# Side-chain swaps in a minibinder against a CdiI immunity protein

The binder covered a largely helical surface of a CdiI immunity protein domain-containing protein, where aromatic residues, cysteines and glutamines were flanked by aspartate-bearing loops. All structures and binding effects described here were computed, and however plausible, none was measured.

Target: MKNELKNKILQNRDDSIEDTFCYSLFEKGFFYSNLIELMLENVEKYIYLAKNDIDIKDFLIWICQCVDQCFISHHDIDDYYIIKNYSSEIESKWINDWKKKLQSLI

Starting 73-residue minibinder: MKTIELKAKIPGYNFLLKSAPSVKISERLGVDIVIKGNIISATYDDSVSEEDEKEILEVLKKVKEKLDSFAVN

This is the structural model for those sequences.
């Protein structure tokens, strides 16, 4: 149960697992809101059980920086990375909701 | 074929290779640059000059620096 939650969260760092939020965004260029919401739910549940797990804290720092980079790259004319389902609403919700929640759990 | 590798502190994804320097060197020299886990690798023809190999290595170093910047030190 506790280890299962941690393993599910950290699958996002494994680029061989293709059904994660990170794989979809970083490799395929799709930001799936349902996937980040499931990931957030699992992180919140796990941190309630294990408040100072350094592996999860490192993951939260990493994912916030990588998702920020995806939006920077999307807007950069000299970068070929594109978020294929981009909308300003998705980016606004990342900045004002999802990212803030992730950062509060670091 | 010849391969060089750098090891990053944390895993990455190939979206980091979409920046112009990485794309341009891949197109100019026929270099296949890949991130798999925390390994950043470049594969290229043996005919690539030593000067061009140094340029490939510098591009890989910048990707590693970017990826390592996401790590907690």

Each mutant was made from the baseline, the best design up to that point, and compared with it. All swaps were in the binder, and target residues are identified as such.

## P11E and F15V

Pro11, in a loop, lay against target Arg13 and hydrogen-bonded through its backbone to target Trp62. Phe15, in helix 1, nestled among target Phe26, Cys66, Gln69, Cys70 and Tyr81. The pair was a large predicted loss for binding, and the mutant could not be placed reliably on the target. Valine may have underfilled the site, or losing proline may have loosened the loop.

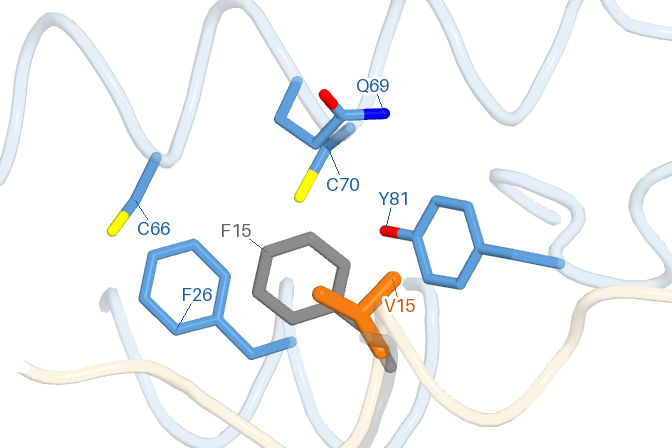
F15V near target Phe26, Cys70 and Tyr81, with the old side chain gray, the new one orange and target residues blue. Here and below, any dashes link polar atoms that lie close in one sampled model; the description keeps to bonds found in a majority of the models.

## K18V, I35N and G37Y

Lys18, in helix 1, touched target Tyr80 and Tyr81, pairing backbones with the former. Ile35 in strand 2 grazed target Asp15, to which the backbone of loop residue Gly37 hydrogen-bonded. The prediction placed this mutant far below the baseline. No dependable bound arrangement emerged, though the turn at position 37 may have lacked room for tyrosine.

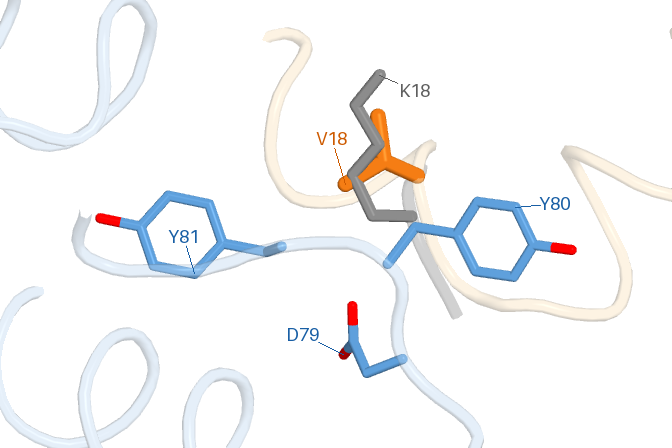
K18V beside target Asp79, Tyr80 and Tyr81.

## Y13K and F70N

Loop residue Tyr13 hydrogen-bonded to the backbone of target Asn12 and contacted target Asp15, Cys22, Tyr23, Phe26, Glu27 and Trp62. Phe70, in helix 3, rested on target Gln65 and Cys66. The mutant was expected to bind more weakly than the baseline. Its position on the target was uncertain, but removing both rings probably sacrificed packing.

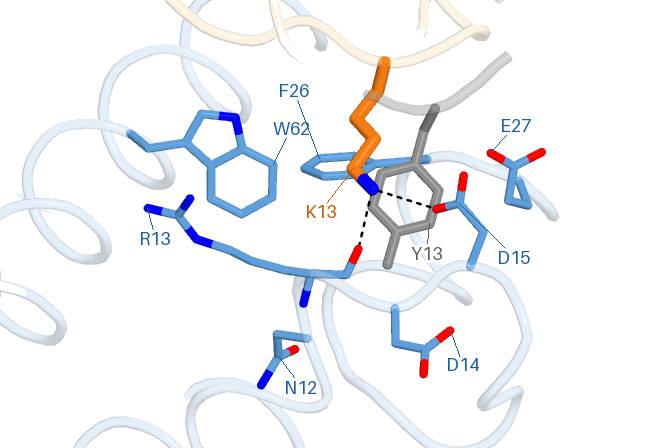
Y13K among target Asn12, Asp15, Phe26, Glu27 and Trp62.

## K66R and F70Y

In helix 3, Lys66 hydrogen-bonded to target Gln69, and Phe70 met target Gln65 and Cys66. Predicted engagement of the target waned with these swaps. Both were chemically conservative, and without a trustworthy complex the decline went unexplained.

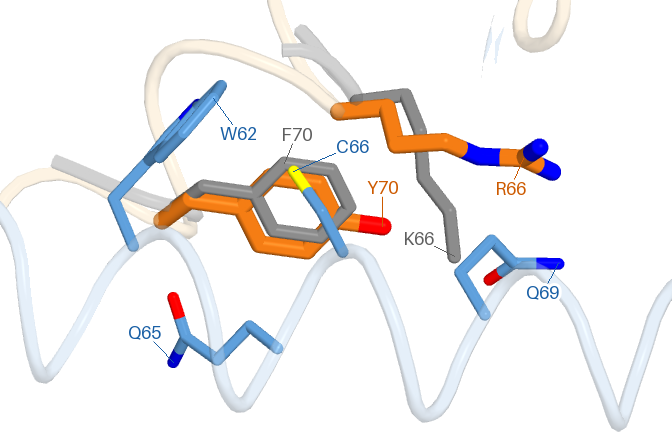
F70Y and K66R facing target Trp62, Gln65, Cys66 and Gln69.

## E58K, L67M and V72S

Glu58 and Leu67, in helix 3, had no persistent target contact, while Val72 in the terminal loop leaned on target Asp58 and Ile61. The combination was a predicted gain for binding and became the baseline. Ser72 hydrogen-bonded to target Asp58, Lys58 and Met67 stayed off the interface, and Phe15 lost contact with target Cys66. A hydroxyl plausibly suited the carboxylate better than valine had, although its contribution was not isolated.

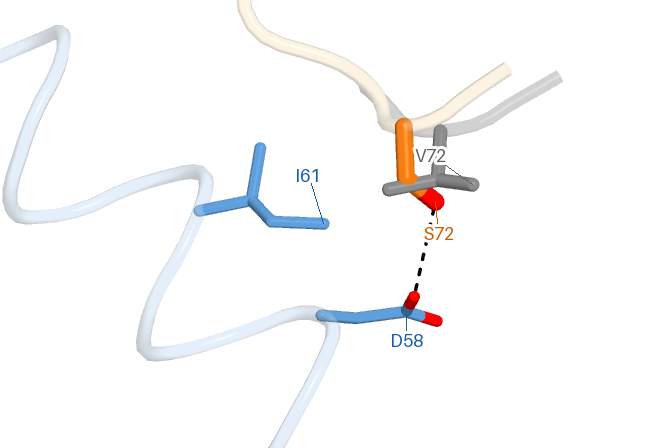
V72S next to target Asp58 and Ile61.

## I10L and N14Y

Loop residue Ile10 touched target Arg13 and Trp62. Asn14, in helix 1, lay against target Glu27 and made a backbone hydrogen bond to it. Modelling placed the mutant below the baseline. Leu10 kept only target Trp62, Tyr14 merely brushed target Glu27, and Tyr13 lost that glutamate. These losses apparently outweighed a new contact between Phe70 and target Trp62.

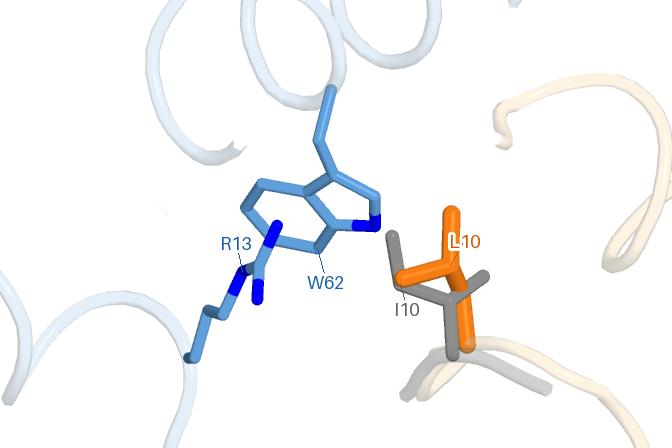
I10L beside target Arg13 and Trp62.

## I10Y, N14H and A20I

Ile10 contacted target Arg13 and Trp62, Asn14 held target Glu27, and Ala20 in helix 2 paired backbones with target Asp78. This mutant was expected to bind much more weakly than the baseline. It had no credible bound position, so crowding by the larger side chains remained a conjecture.

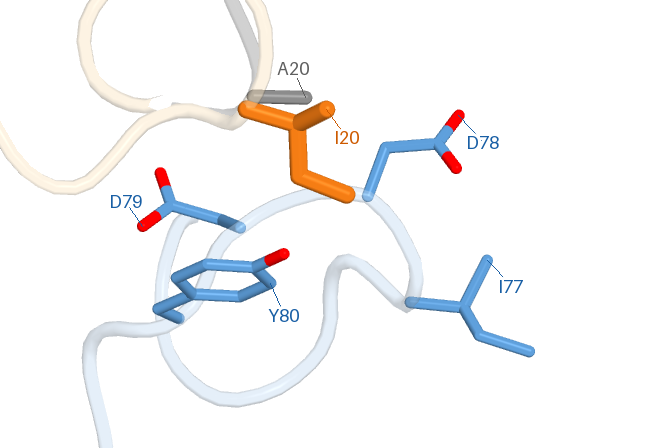
A20I near target Ile77, Asp78, Asp79 and Tyr80.

## A20H and K24E

In helix 2, Ala20 offered only its backbone hydrogen bond to target Asp78, and Lys24 had no lasting contact. Computed engagement of the target intensified, and both swaps were carried forward. His20 kept the backbone bond and also rested against target Asp78, while Glu24 remained uninvolved. The added packing may have helped, but an indirect effect of the charge reversal could not be excluded.

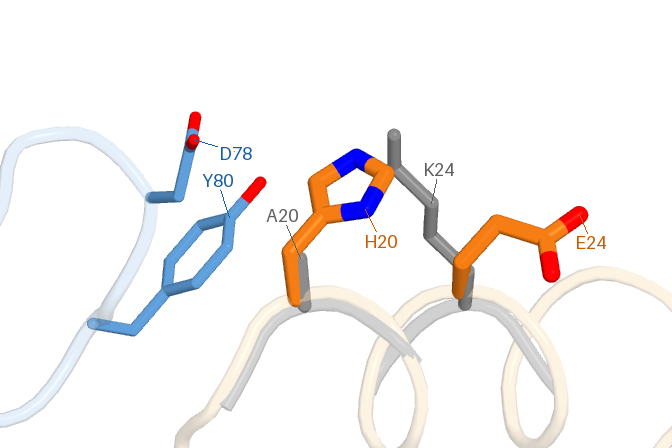
A20H and K24E with target Asp78 and Tyr80.

## I35Y, K36H and G37S

These strand 2 and loop positions converged on target Asp15: Ile35 skimmed it, Lys36 packed and formed a salt bridge with it, and Gly37 supplied a backbone hydrogen bond. The swaps were a large predicted loss for binding. His36 still touched and hydrogen-bonded to the aspartate, but Tyr35 and Ser37 made no stable contact. Losing the salt bridge and backbone bond probably mattered more than Phe15 regaining target Cys66.

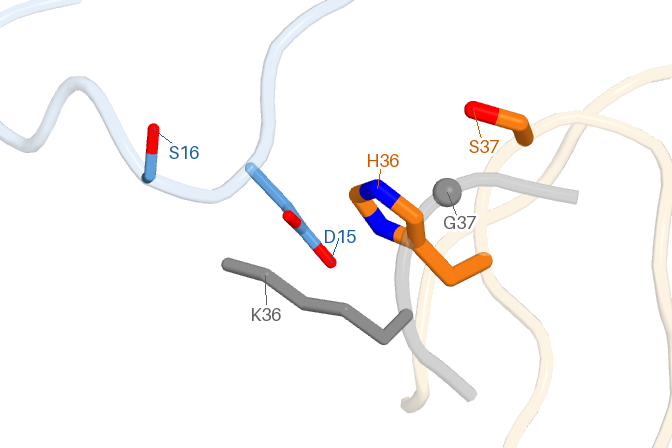
K36H and G37S beside target Asp15 and Ser16.

## Y13F and I35R

Tyr13 sat among the target's aromatic residues and bonded to the backbone of target Asn12, while Ile35 only just reached target Asp15. The calculation put this mutant far below the baseline, with no well-defined complex. Either the missing hydroxyl or a long, charged residue in the strand could have been responsible.

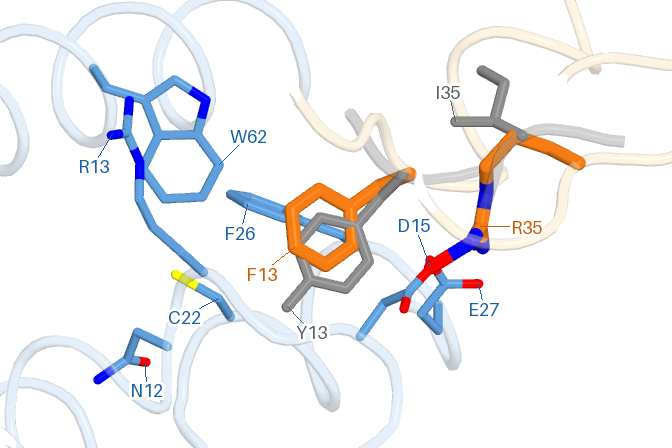
Y13F and I35R with target Asn12, Asp15, Phe26 and Trp62.

## I10N, F15L and V23K

Ile10 lay on target Arg13 and Trp62, Phe15 on target Phe26, Gln69, Cys70 and Tyr81, and helix 2 residue Val23 on target Tyr80. Much weaker binding than the baseline's was predicted. New contacts could not be assigned. Leucine may have filled the phenylalanine site poorly, but the swaps could not be judged separately.

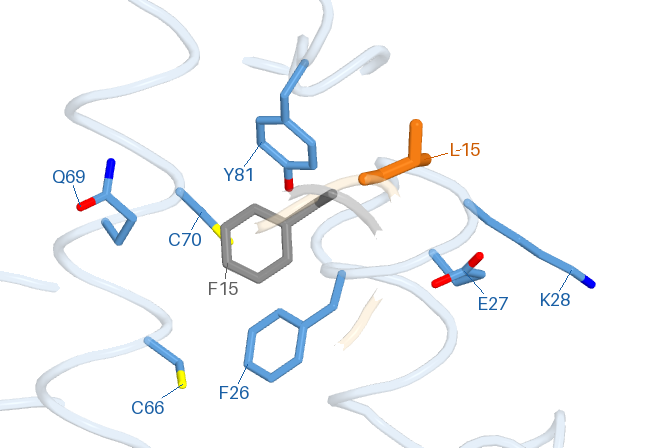
F15L among target Phe26, Gln69, Cys70 and Tyr81.

## Y13M, F15L and S69K

Tyr13 and Phe15 covered the patch around target Phe26, whereas Ser69 in helix 3 scarcely met target Gln65. Modelled engagement waned sharply, leaving the bound arrangement unresolved. Methionine and leucine, though hydrophobic, perhaps could not reproduce the fit of flat rings.

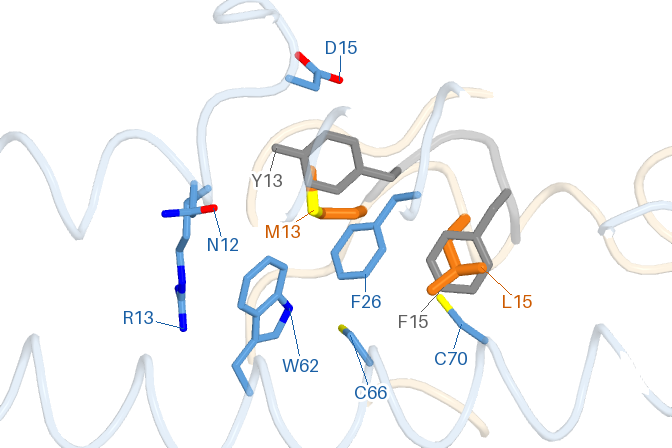
Y13M and F15L near target Asn12, Phe26, Trp62 and Cys70.

## V23K and F70L

Val23 touched target Tyr80, and Phe70 spanned target Gln65, Cys66 and Gln69. The pair was a predicted loss for binding. Lys23 still reached target Tyr80, but Leu70 retained only target Gln65. Hydrogen bonds from Pro11 to target Trp62 and from Ser72 to target Asp58 also disappeared, suggesting that the ring had helped to seat this side of the binder.

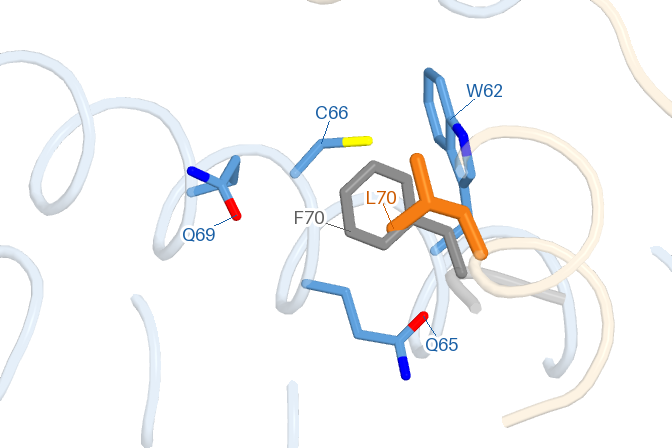
F70L facing target Trp62, Gln65, Cys66 and Gln69.

## I10N

Ile10 rested against target Arg13 and Trp62 without hydrogen-bonding to either. The prediction placed this single swap far above the baseline, and it was retained. Asn10 hydrogen-bonded to target Arg13 and still touched target Trp62, against which Pro11 and Phe70 now also packed. The amide probably gave the arginine a polar partner while letting its neighbours settle around the tryptophan. The earlier decline with I10N therefore likely arose from the accompanying F15L, V23K or both.

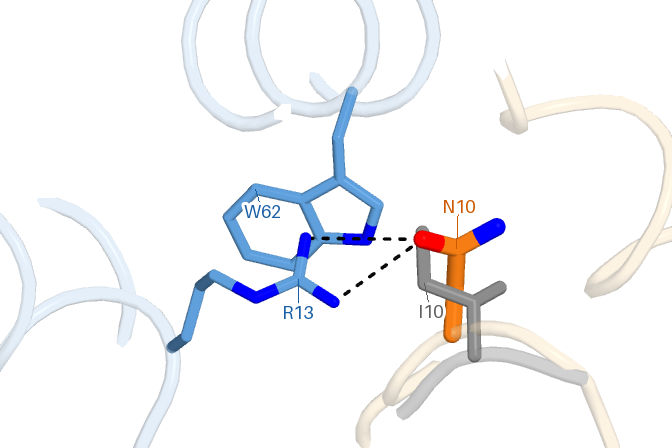
I10N beside target Arg13 and Trp62.

## Y13F, K66H and S72K

Tyr13, Lys66 and Ser72 hydrogen-bonded to target Asn12, Gln69 and Asp58, respectively. The mutant was expected to bind more weakly than the baseline. Phe13 remained extensively packed but lacked the bond to target Asn12, and Lys72 left target Asp58, only grazing target Gln65. His66 preserved the contacts with target Gln69, while Asn14 lost its packing on target Glu27. The missing hydroxyl bonds offered the likeliest explanation.

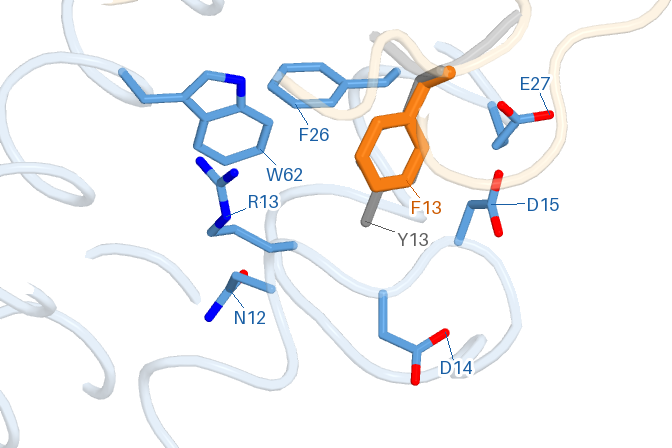
Y13F among target Asn12, Arg13, Asp15, Phe26 and Trp62.

## N10I, V23I and E65K

Asn10 bonded to target Arg13 and touched target Trp62, Val23 met target Tyr80, and Glu65 in helix 3 had no consistent partner on the target. Predicted engagement waned greatly. Ile10 kept only target Trp62, Ile23 stayed on target Tyr80, and Lys65 remained off the interface. Lys36 gained packing on target Asp15, but Pro11 and His20 lost theirs on target Trp62 and Asp78, respectively, and Asn14 lost a hydrogen bond to target Glu27. Given the effect of I10N alone, its reversal was probably a major cause.

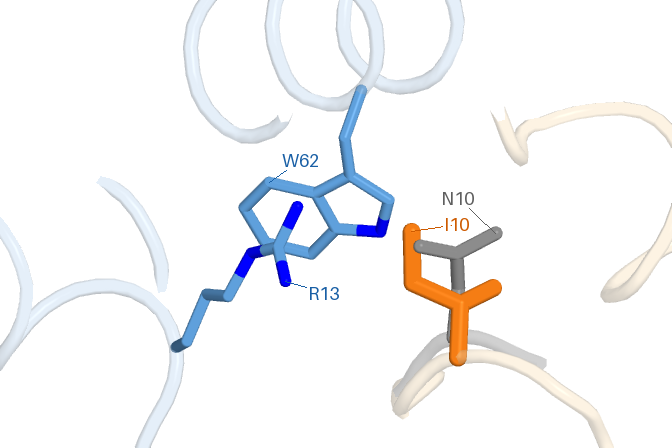
N10I next to target Arg13 and Trp62.

## The design carrying I10N, A20H, K24E, E58K, L67M and V72S

The best design overall was the one completed by the single I10N swap. It was predicted to bind far better than the starting design, with a confidently modelled interface.

Final sequence: MKTIELKAKNPGYNFLLKSHPSVEISERLGVDIVIKGNIISATYDDSVSEEDEKEILKVLKKVKEKMDSFASN

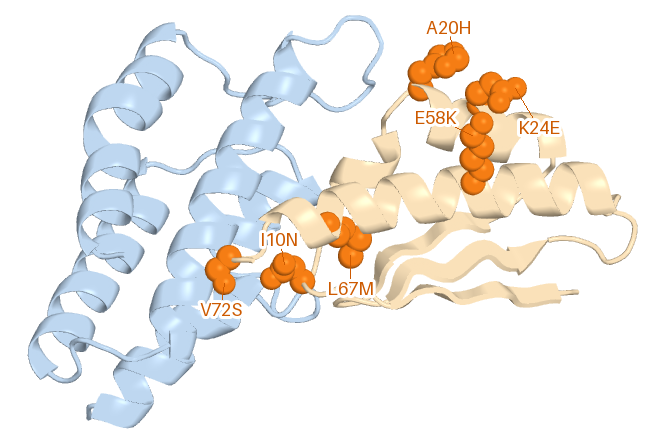
The whole final complex, with the target pale blue, the binder pale orange and side chains that differ from the start as orange spheres.

## What the target wanted from a binder

The predictions favored an aromatic centre: tyrosine at binder position 13, combining broad packing with a bond to the backbone of target Asn12, phenylalanine at 15 against target Phe26 and Tyr81, and phenylalanine at 70 along the helix bearing target Trp62. Every mutant that replaced one of these fared worse, although each also carried other swaps.

Around this centre, the predictions favored compact hydrogen-bonding side chains. Asn10 opposite target Arg13 had the clearest support, while Ser72 at target Asp58 and His20 at target Asp78 were supported only in combination. Pro11, Asn14, Gly37 and Lys66 held target Trp62, Glu27, Asp15 and Gln69, respectively. Lys18 and His20 paired backbones with the loop bearing target Tyr80, on which Val23 rested.

The modelled results argued against trading the central rings for smaller or flexible side chains, placing a hydrophobic residue at position 10, removing the hydroxyls at 13 and 72, or adding bulk around Gly37. Even conservative swaps could not be assumed safe on this surface.